# Fitting a minibinder to a DinB-like protein

Let's begin with a tryptophan. It sits on a helix of our target, a bacterial DinB-like domain-containing protein, offering a broad aromatic face with histidines and arginines nearby. Facing it is a helical minibinder of 65 residues.

The target: MDARIQLLLQVFDQAYTAPSWHGTPLRGAIRGVSARQALWRPGKNRHSIWDLVLHTAYWKCIVRRRLLRDPGISFPRAGANWPQLPMVKNEAAWRRDRALLENEHRLLRGAIARLDPRELRRRAWRSRWPVDTQVYGIASHDLYHAGQIQLLKRLMRR

The starting binder: NEEEPVDEVLEEAHHLQMSGDLEGLKKLAKRIKRRIMKTKDPEVKKELMDILMNVLRFLKENKEQ

Modelled complex:
């Protein structure tokens, strides 16, 4: 496997599940969060942890569609950018949406592993940014929102 | 504006919602509506409509009091 693809996979995994020297990855931030906690909002116009889980899953799907150049790939929940929460907001629905994020990460990982190294600096389909930027960008996106989730967990423990 | 990749529109919607910029979102919604009317590619049109619905829902849920 090309060393550049190998590095991108390491960065991608360290943002989600693998231990990293720079903080709690996204999956770790979600660990132990109940559906009730996931629905909590710090204010009227602020996103919940559940919103962030669907948002991060959505963007992994978007990046995968760009990498595969497949307009038939779509996120399985209505609502661009901030997908709709389910009608019934219970623990089972929360588990399914965490599984949705897990599945989108796995699918995107597969797309990254199959990248042609010659494409890495070329502009990604439907973006002004290169292919490799899509990959390390989505990893940074995971950490950005993992930080938000950790803050939300602290705010709700009043 | 008119030739802006759809994903840049999506990214702008993301930024404006995260900052709570309701006036910016109203302006963006108008731009998306105009672009939908001009767009011939059905896939681009569908994606713009999805983004528009997301923006309009956010505006409705966060209407100023």
């Amino acid at each position: 496997m090309d060393a550049r693809i190998q590095l991108l996979l390491q960065v991608f995994d360290q943002a989600y599940t693998a231990p990293s020297w720079h903080g709690t990855p996204l999956r770790g931030a979600i660990r132990g969060v109940s559906a009730r906690q996931a629905l909590w909002r710090p204010g009227k116009n602020r996103h919940s942890i559940w919103d962030l889980v669907l948002h991060t899953a959505y963007w992994k799907c978007i990046v995968r569609r760009r990498l595969l150049r497949d307009p038939g790939i779509s996120f399985p929940r209505a609502g661009a950018n901030w997908p709709q929460l389910p009608m019934v907001k219970n623990e089972a629905a929360w588990r399914r949406d965490r599984a949705l994020l897990e599945n989108e990460h796995r699918l995107l990982r597969g797309a990254i592993a199959r990248l042609d190294p010659r494409e890495l600096r070329r502009r990604a389909w439907r973006s002004r940014w290169p292919v490799d930027t899509q990959v390390y960008g989505i990893a940074s996106h995971d950490l950005y929102h993992a930080g938000q989730i950790q803050l939300l967990k602290r705010l709700m423990r009043r | 504006n008119e030739e802006e990749p759809v994903d840049e529109v999506l990214e702008e919607a993301h930024h404006l919602q995260m900052s709570g910029d309701l006036e910016g979102l109203k302006k963006l919604a108008k731009r998306i509506k105009r672009r939908i009317m001009k767009t011939k590619d059905p896939e681009v049109k569908k994606e713009l409509m999805d983004i528009l619905m997301n923006v309009l829902r956010f505006l409705k849920e966060n209407k100023e009091q």

Every structure here is a model, and every effect on binding is computed from those models rather than measured.

That tryptophan is target Trp59, and the binder's first helix lies across it. Each trial edits the binder and compares the variant with the best design so far, which we'll call the parent.

## D7E+Q17S+N54M+K63M

Binder Asp7 forms a salt bridge with target Arg66, Gln17 hydrogen-bonds to target Trp82, and Asn54 to the backbone of target Ala80. Lys63 has no lasting contact.

This variant may well bind less tightly than the parent, the prediction says. Its position on the target is uncertain, so we can't read new contacts. Glutamate keeps the charge but lengthens the reach, and methionine gives up a polar bond; either might matter.

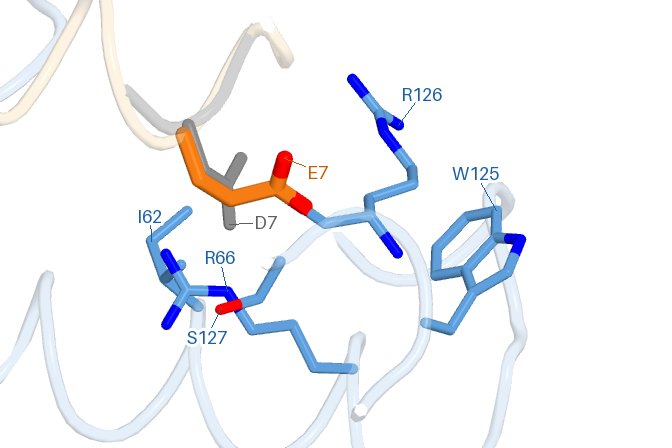
D7E, overlaid on the parent's pose near target Arg66 and Arg126, with the old side chain gray, the new one orange and target residues blue. Dashes in these pictures mark polar contacts in a single prediction; the description keeps to bonds found in a majority of the models.

## E8K+E11V+D50E

On the first helix, Glu8 pairs with target Arg128, while Glu11 rests on target Trp59 and pairs with Arg66. Asp50 grazes target Ala80.

Make these edits and predicted binding goes down, with no reliable placement. Lysine may repel the arginine, and valine may be too short to cover the tryptophan.

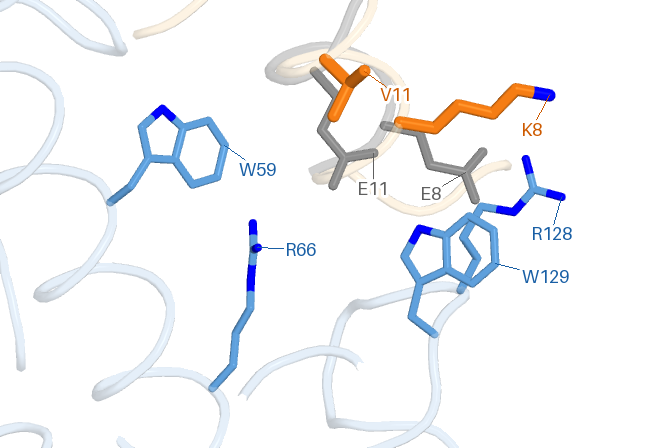
E11V and E8K with target Trp59, Arg66 and Arg128.

## P5R+H14Q+E47G+Q65M

Binder Pro5 leans on target Arg126, which also pairs with binder Glu47. His14 hydrogen-bonds to target His55 and touches Asn81. Gln65 has no regular partner.

This binder is predicted to stick worse than the parent, and its pose is unresolved. Losing the histidine ring could hurt, as could removing an acid and adding a positive charge beside an arginine.

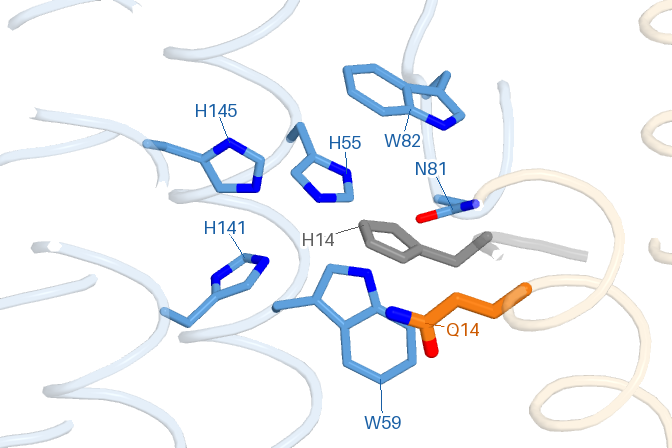
H14Q with target His55, Trp59 and Asn81.

## D7N+E8Q+I51L+N62L

Asp7 and Glu8 are the acids facing target Arg66 and Arg128. Ile51 brushes target Ala80, and binder Asn62 makes no consistent contact.

The variant is expected to bind less tightly than the parent. No dependable pose emerges, but amides preserve shape while removing charge, so the lost salt bridges are plausible culprits.

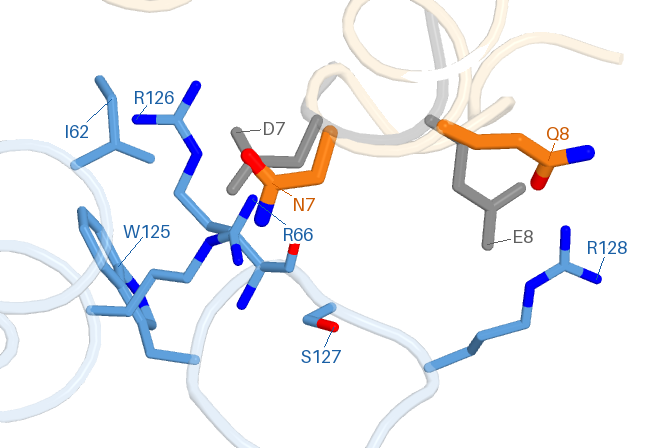
D7N and E8Q, overlaid on the parent's pose, with target Arg66 and Arg128.

## P5A+L10Q+E47M

Binder Leu10 nestles among target Tyr58, Trp59 and Ile62. Pro5 and Glu47 both meet target Arg126.

With these edits, computed binding falls and the placement becomes doubtful. A polar glutamine probably suits that hydrophobic patch poorly, though a salt bridge is sacrificed too.

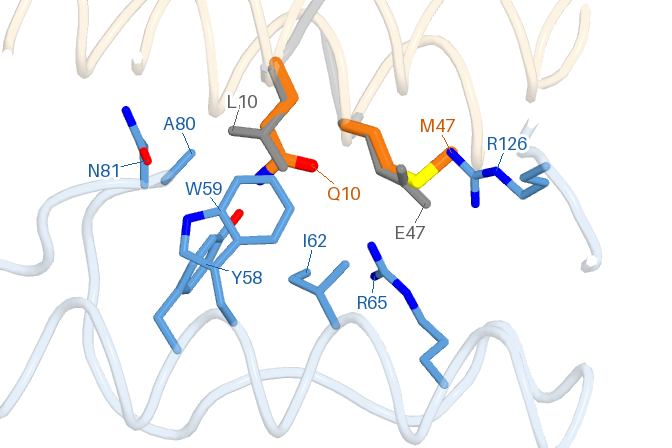
L10Q and E47M, overlaid on the parent's pose, with target Tyr58, Trp59, Ile62 and Arg126.

## G20Y+L22I+D50N+N54S

Gly20, in a loop, and Leu22, on the second helix, have no settled target contacts. On the third helix, Asp50 skims target Ala80 and Asn54 bonds to its backbone.

This binder is predicted to stick better than the parent, and we carry all four edits forward. Tyr20 lies against target Arg46 and hydrogen-bonds to the backbone of Asn45. Ser54 keeps the Ala80 bond, Ile22 and Asn50 change little, and binder Met18 now reaches target Trp82. The tyrosine's new foothold is the likeliest explanation, though it isn't tested alone.

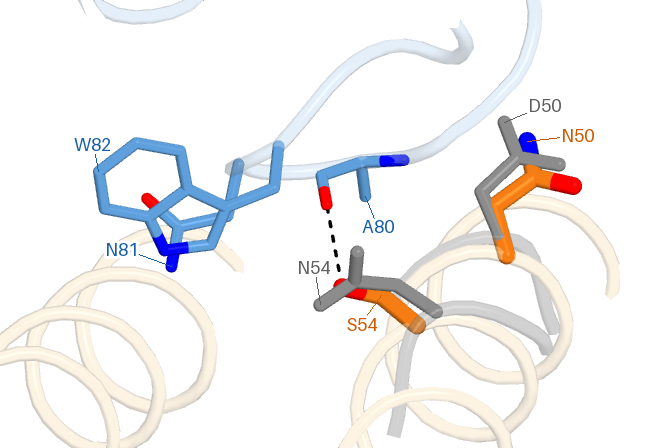
N54S and D50N with target Ala80, Asn81 and Trp82.

## E8L+E11G+E47D+E61D

In our new parent, Glu8 bonds to the backbone of target Arg128, and Glu11 still meets target Trp59 and Arg66. Glu47 pairs with target Arg65 and Arg126, and Glu61 makes a backbone hydrogen bond with target Asn45.

The variant may well bind less tightly in the model, which cannot place it securely. Leucine's side chain cannot hydrogen-bond, while glycine likely uncovers the tryptophan and loosens the helix.

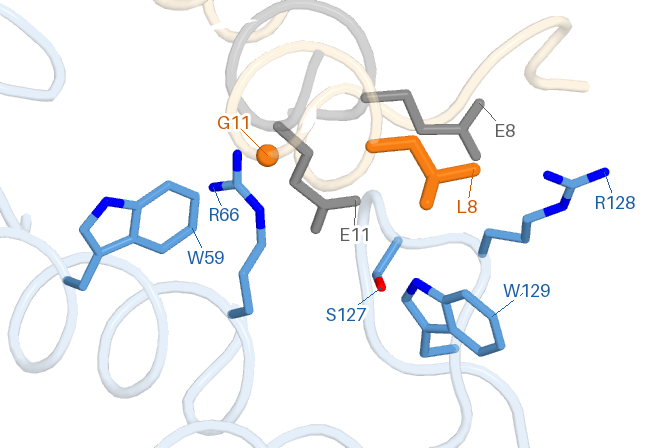
E8L and E11G with target Trp59, Arg66 and Arg128.

## V6Y+E11W+H14F

Val6 just reaches target Arg126, and Glu11 lies on target Trp59. His14 also touches that ring, while bonding to target His55 and His141.

Put in these aromatics and predicted binding drops, leaving the pose unclear. Phenylalanine cannot reproduce histidine's hydrogen bonds, and the added bulk may crowd the site.

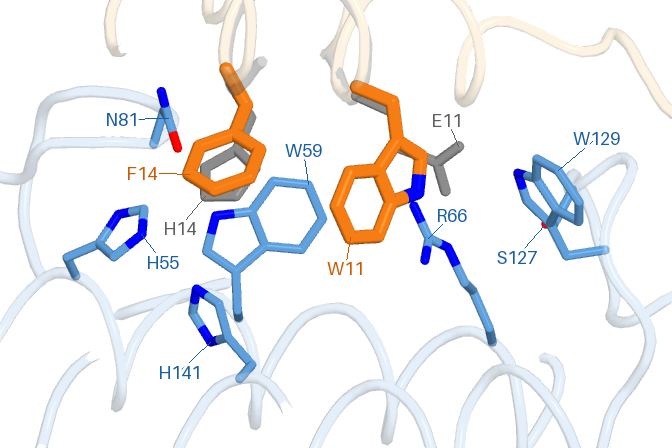
H14F and E11W with target His55, Trp59 and His141.

## L10F+E11P+N62L

Leu10 and Glu11 sit side by side on target Trp59, and binder Asn62 grazes target Asn45.

This binder is predicted to stick far worse than the parent. We have no trustworthy pose, but proline lacks the backbone hydrogen a helix needs and probably distorts this one. Phenylalanine may also overfill the leucine's place.

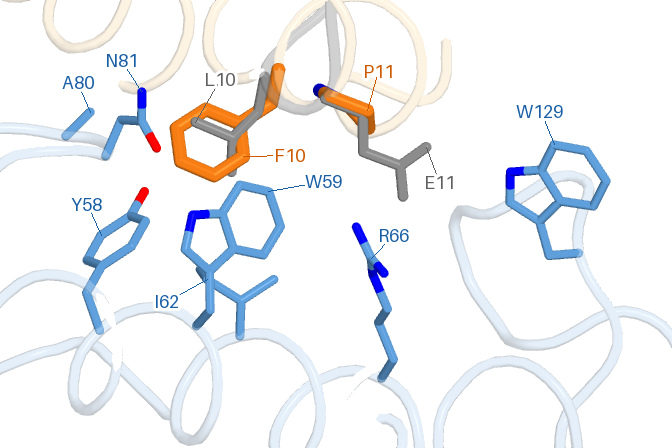
L10F and E11P, overlaid on the parent's pose, with target Tyr58, Trp59 and Ile62.

## P5A+L10I+V55I

Pro5 rests on target Arg126 and Leu10 in the hydrophobic patch. Binder Val55 has no stable target contact.

The variant is expected to bind less tightly than the parent, with an uncertain placement. Isoleucine matches leucine's size but branches nearer the backbone, so shape may matter at position 10. Losing the proline could also contribute.

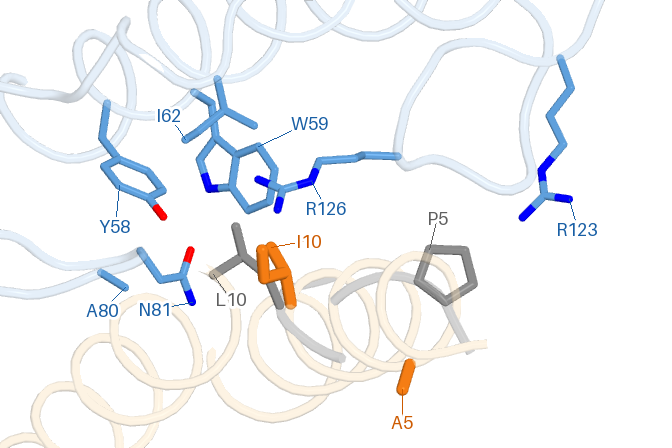
L10I and P5A with target Tyr58, Trp59, Ile62 and Arg126.

## L10V+E61A+N62S

Again we have Leu10 against target Tyr58, Trp59 and Ile62, while Glu61 and Asn62 lie by target Asn45.

Make these edits and modelled binding declines. The pose is too doubtful to show why, though valine may fall short of the patch.

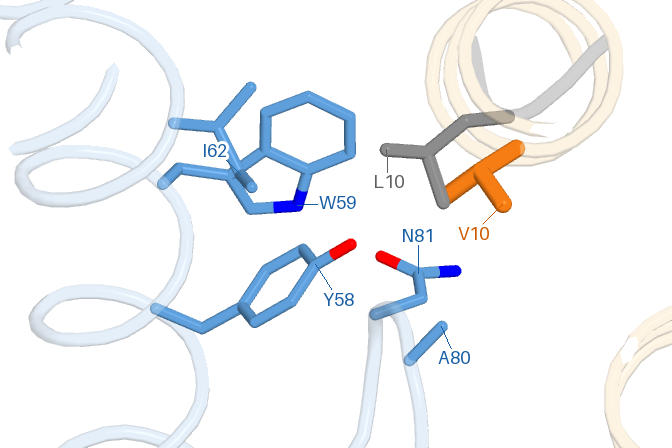
L10V with target Tyr58, Trp59 and Ile62.

## E8Y+Q17V+S54M+R57S

Glu8 holds target Arg128, Gln17 bonds to target Asn81 and Trp82, and Ser54 to the backbone of target Ala80. Arg57 brushes target Gln84.

This binder is predicted to stick far worse than the parent and finds no convincing pose. Polar side chains give way to greasier ones along the interface, which plausibly costs several hydrogen bonds together.

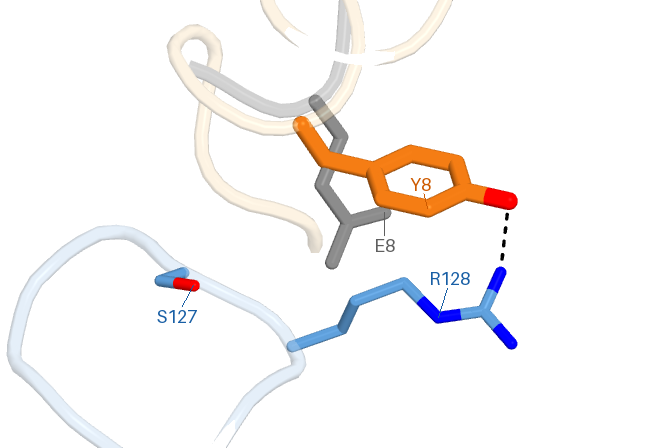
E8Y with target Ser127 and Arg128.

## E11S+E47T+I51A+N62H

Glu11 covers target Trp59 and pairs with Arg66; Glu47 pairs with target Arg65 and Arg126. Ile51 and Asn62 only skim the target.

The variant is expected to bind much less tightly than the parent, and cannot be placed with confidence. Serine probably leaves the tryptophan exposed, and threonine cannot form salt bridges.

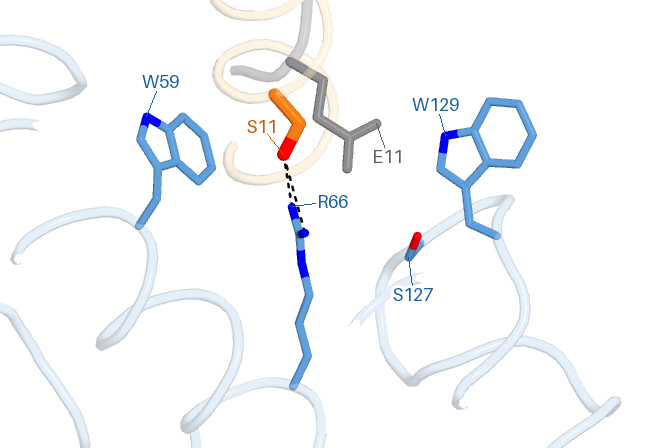
E11S with target Trp59 and Arg66.

## H14D+S54L+F58I

Binder His14 bonds to target His55 and His141, and Ser54 to target Ala80. Binder Phe58 lightly touches target His47.

With these edits, predicted binding falls sharply and the pose is unresolved. Aspartate would bring charge where a ring fitted, and leucine would put bulk where a small hydroxyl met the target's backbone. Either could be costly.

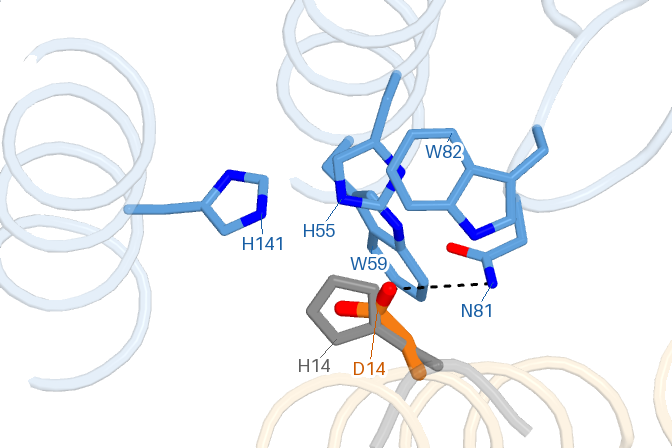
H14D with target His55, Trp59 and His141.

## E8D+E11R+M18E

Glu8 bonds to the backbone of target Arg128, and Glu11 meets target Trp59 and Arg66. Met18 lies against target Trp82, Tyr144 and His145.

This binder is predicted to stick far better than the parent, and it becomes the new parent. Asp8 keeps the backbone bond and adds a salt bridge with Arg128. Glu18 hydrogen-bonds to Tyr144. Binder Asp7 trades its salt bridge with target Arg126 for bonds to that residue's backbone and to Ser127.

Notice that Arg11 stays on Trp59 without the Arg66 salt bridge. That suggests position 11 needs a long, flexible side chain more than an acid, and arginine generally sits well on aromatic rings. We can't divide the credit among these edits.

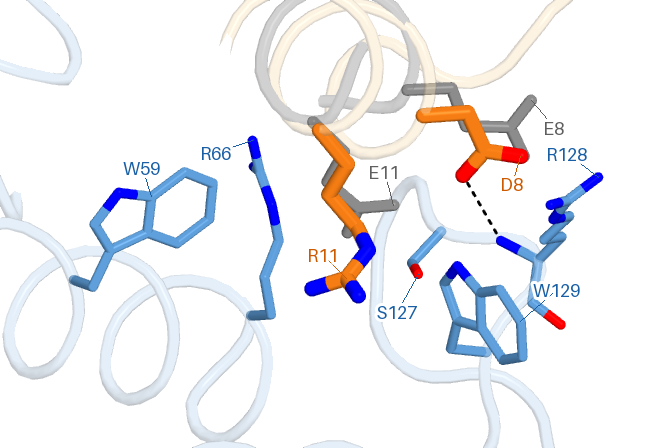
E8D and E11R with target Trp59, Arg66 and Arg128.

## Q17V+Y20D+V44D+N62T

Gln17 bonds to target Asn81, and Tyr20 engages target Asn45 and Arg46. Val44 leans on target Arg126, while Asn62 grazes target Asn45.

The variant is expected to bind much less tightly than the parent. Asp20 and Asp44 form salt bridges with Arg46 and Arg126, Val17 touches target Trp82, Thr62 changes little, and binder Gln65 reaches target Lys44. But the hydrogen bonds from positions 17 and 20 vanish, along with those from binder Asp7 to target Gln134 and binder Glu18 to target Tyr144. Exposed salt bridges apparently don't repay those losses.

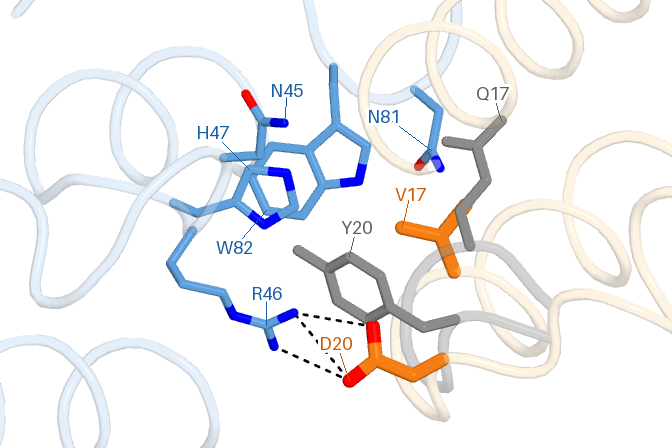
Q17V and Y20D with target Asn45, Arg46, Asn81 and Trp82.

## What this target wants

Our best design combines G20Y+L22I+D50N+N54S with E8D+E11R+M18E. It has a confidently modelled interface and is predicted to bind far better than the start.

Its sequence: NEEEPVDDVLREAHHLQESYDIEGLKKLAKRIKRRIMKTKDPEVKKELMNILMSVLRFLKENKEQ

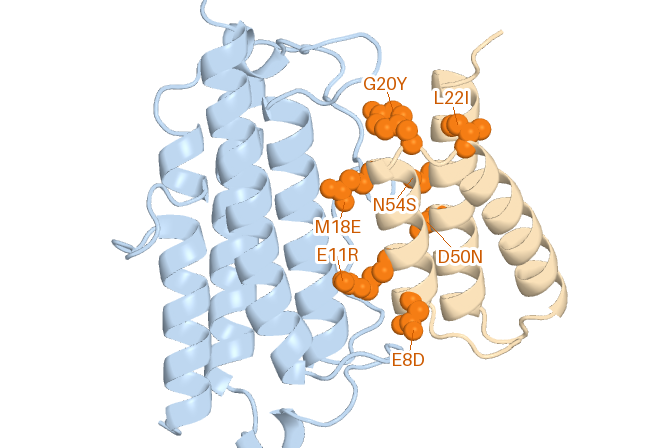
The final complex, with the target pale blue, the binder pale orange and side chains that differ from the start as orange spheres.

Because edits always come in groups, preferences at single positions are inferences. On the first helix, the predictions favor Leu10 in the target's Tyr58, Trp59 and Ile62 patch, a long Arg11 over Trp59, and His14 bonded to target His55. They favor acids at binder positions 7, 8 and 47, facing target Arg66, Arg128 and Arg65.

Around that core, they favor hydrogen-bonding partners: Gln17 for target Asn81, Glu18 for target Tyr144, Tyr20 for the target's Asn45 backbone, and a small Ser54 for its Ala80 backbone.

They argue against reshaping Leu10, replacing His14, putting proline or short side chains at 11, and adding hydrophobic bulk at 54. And although this target is rich in arginine, the predictions do not favor adding acids at the expense of existing packing and hydrogen bonds.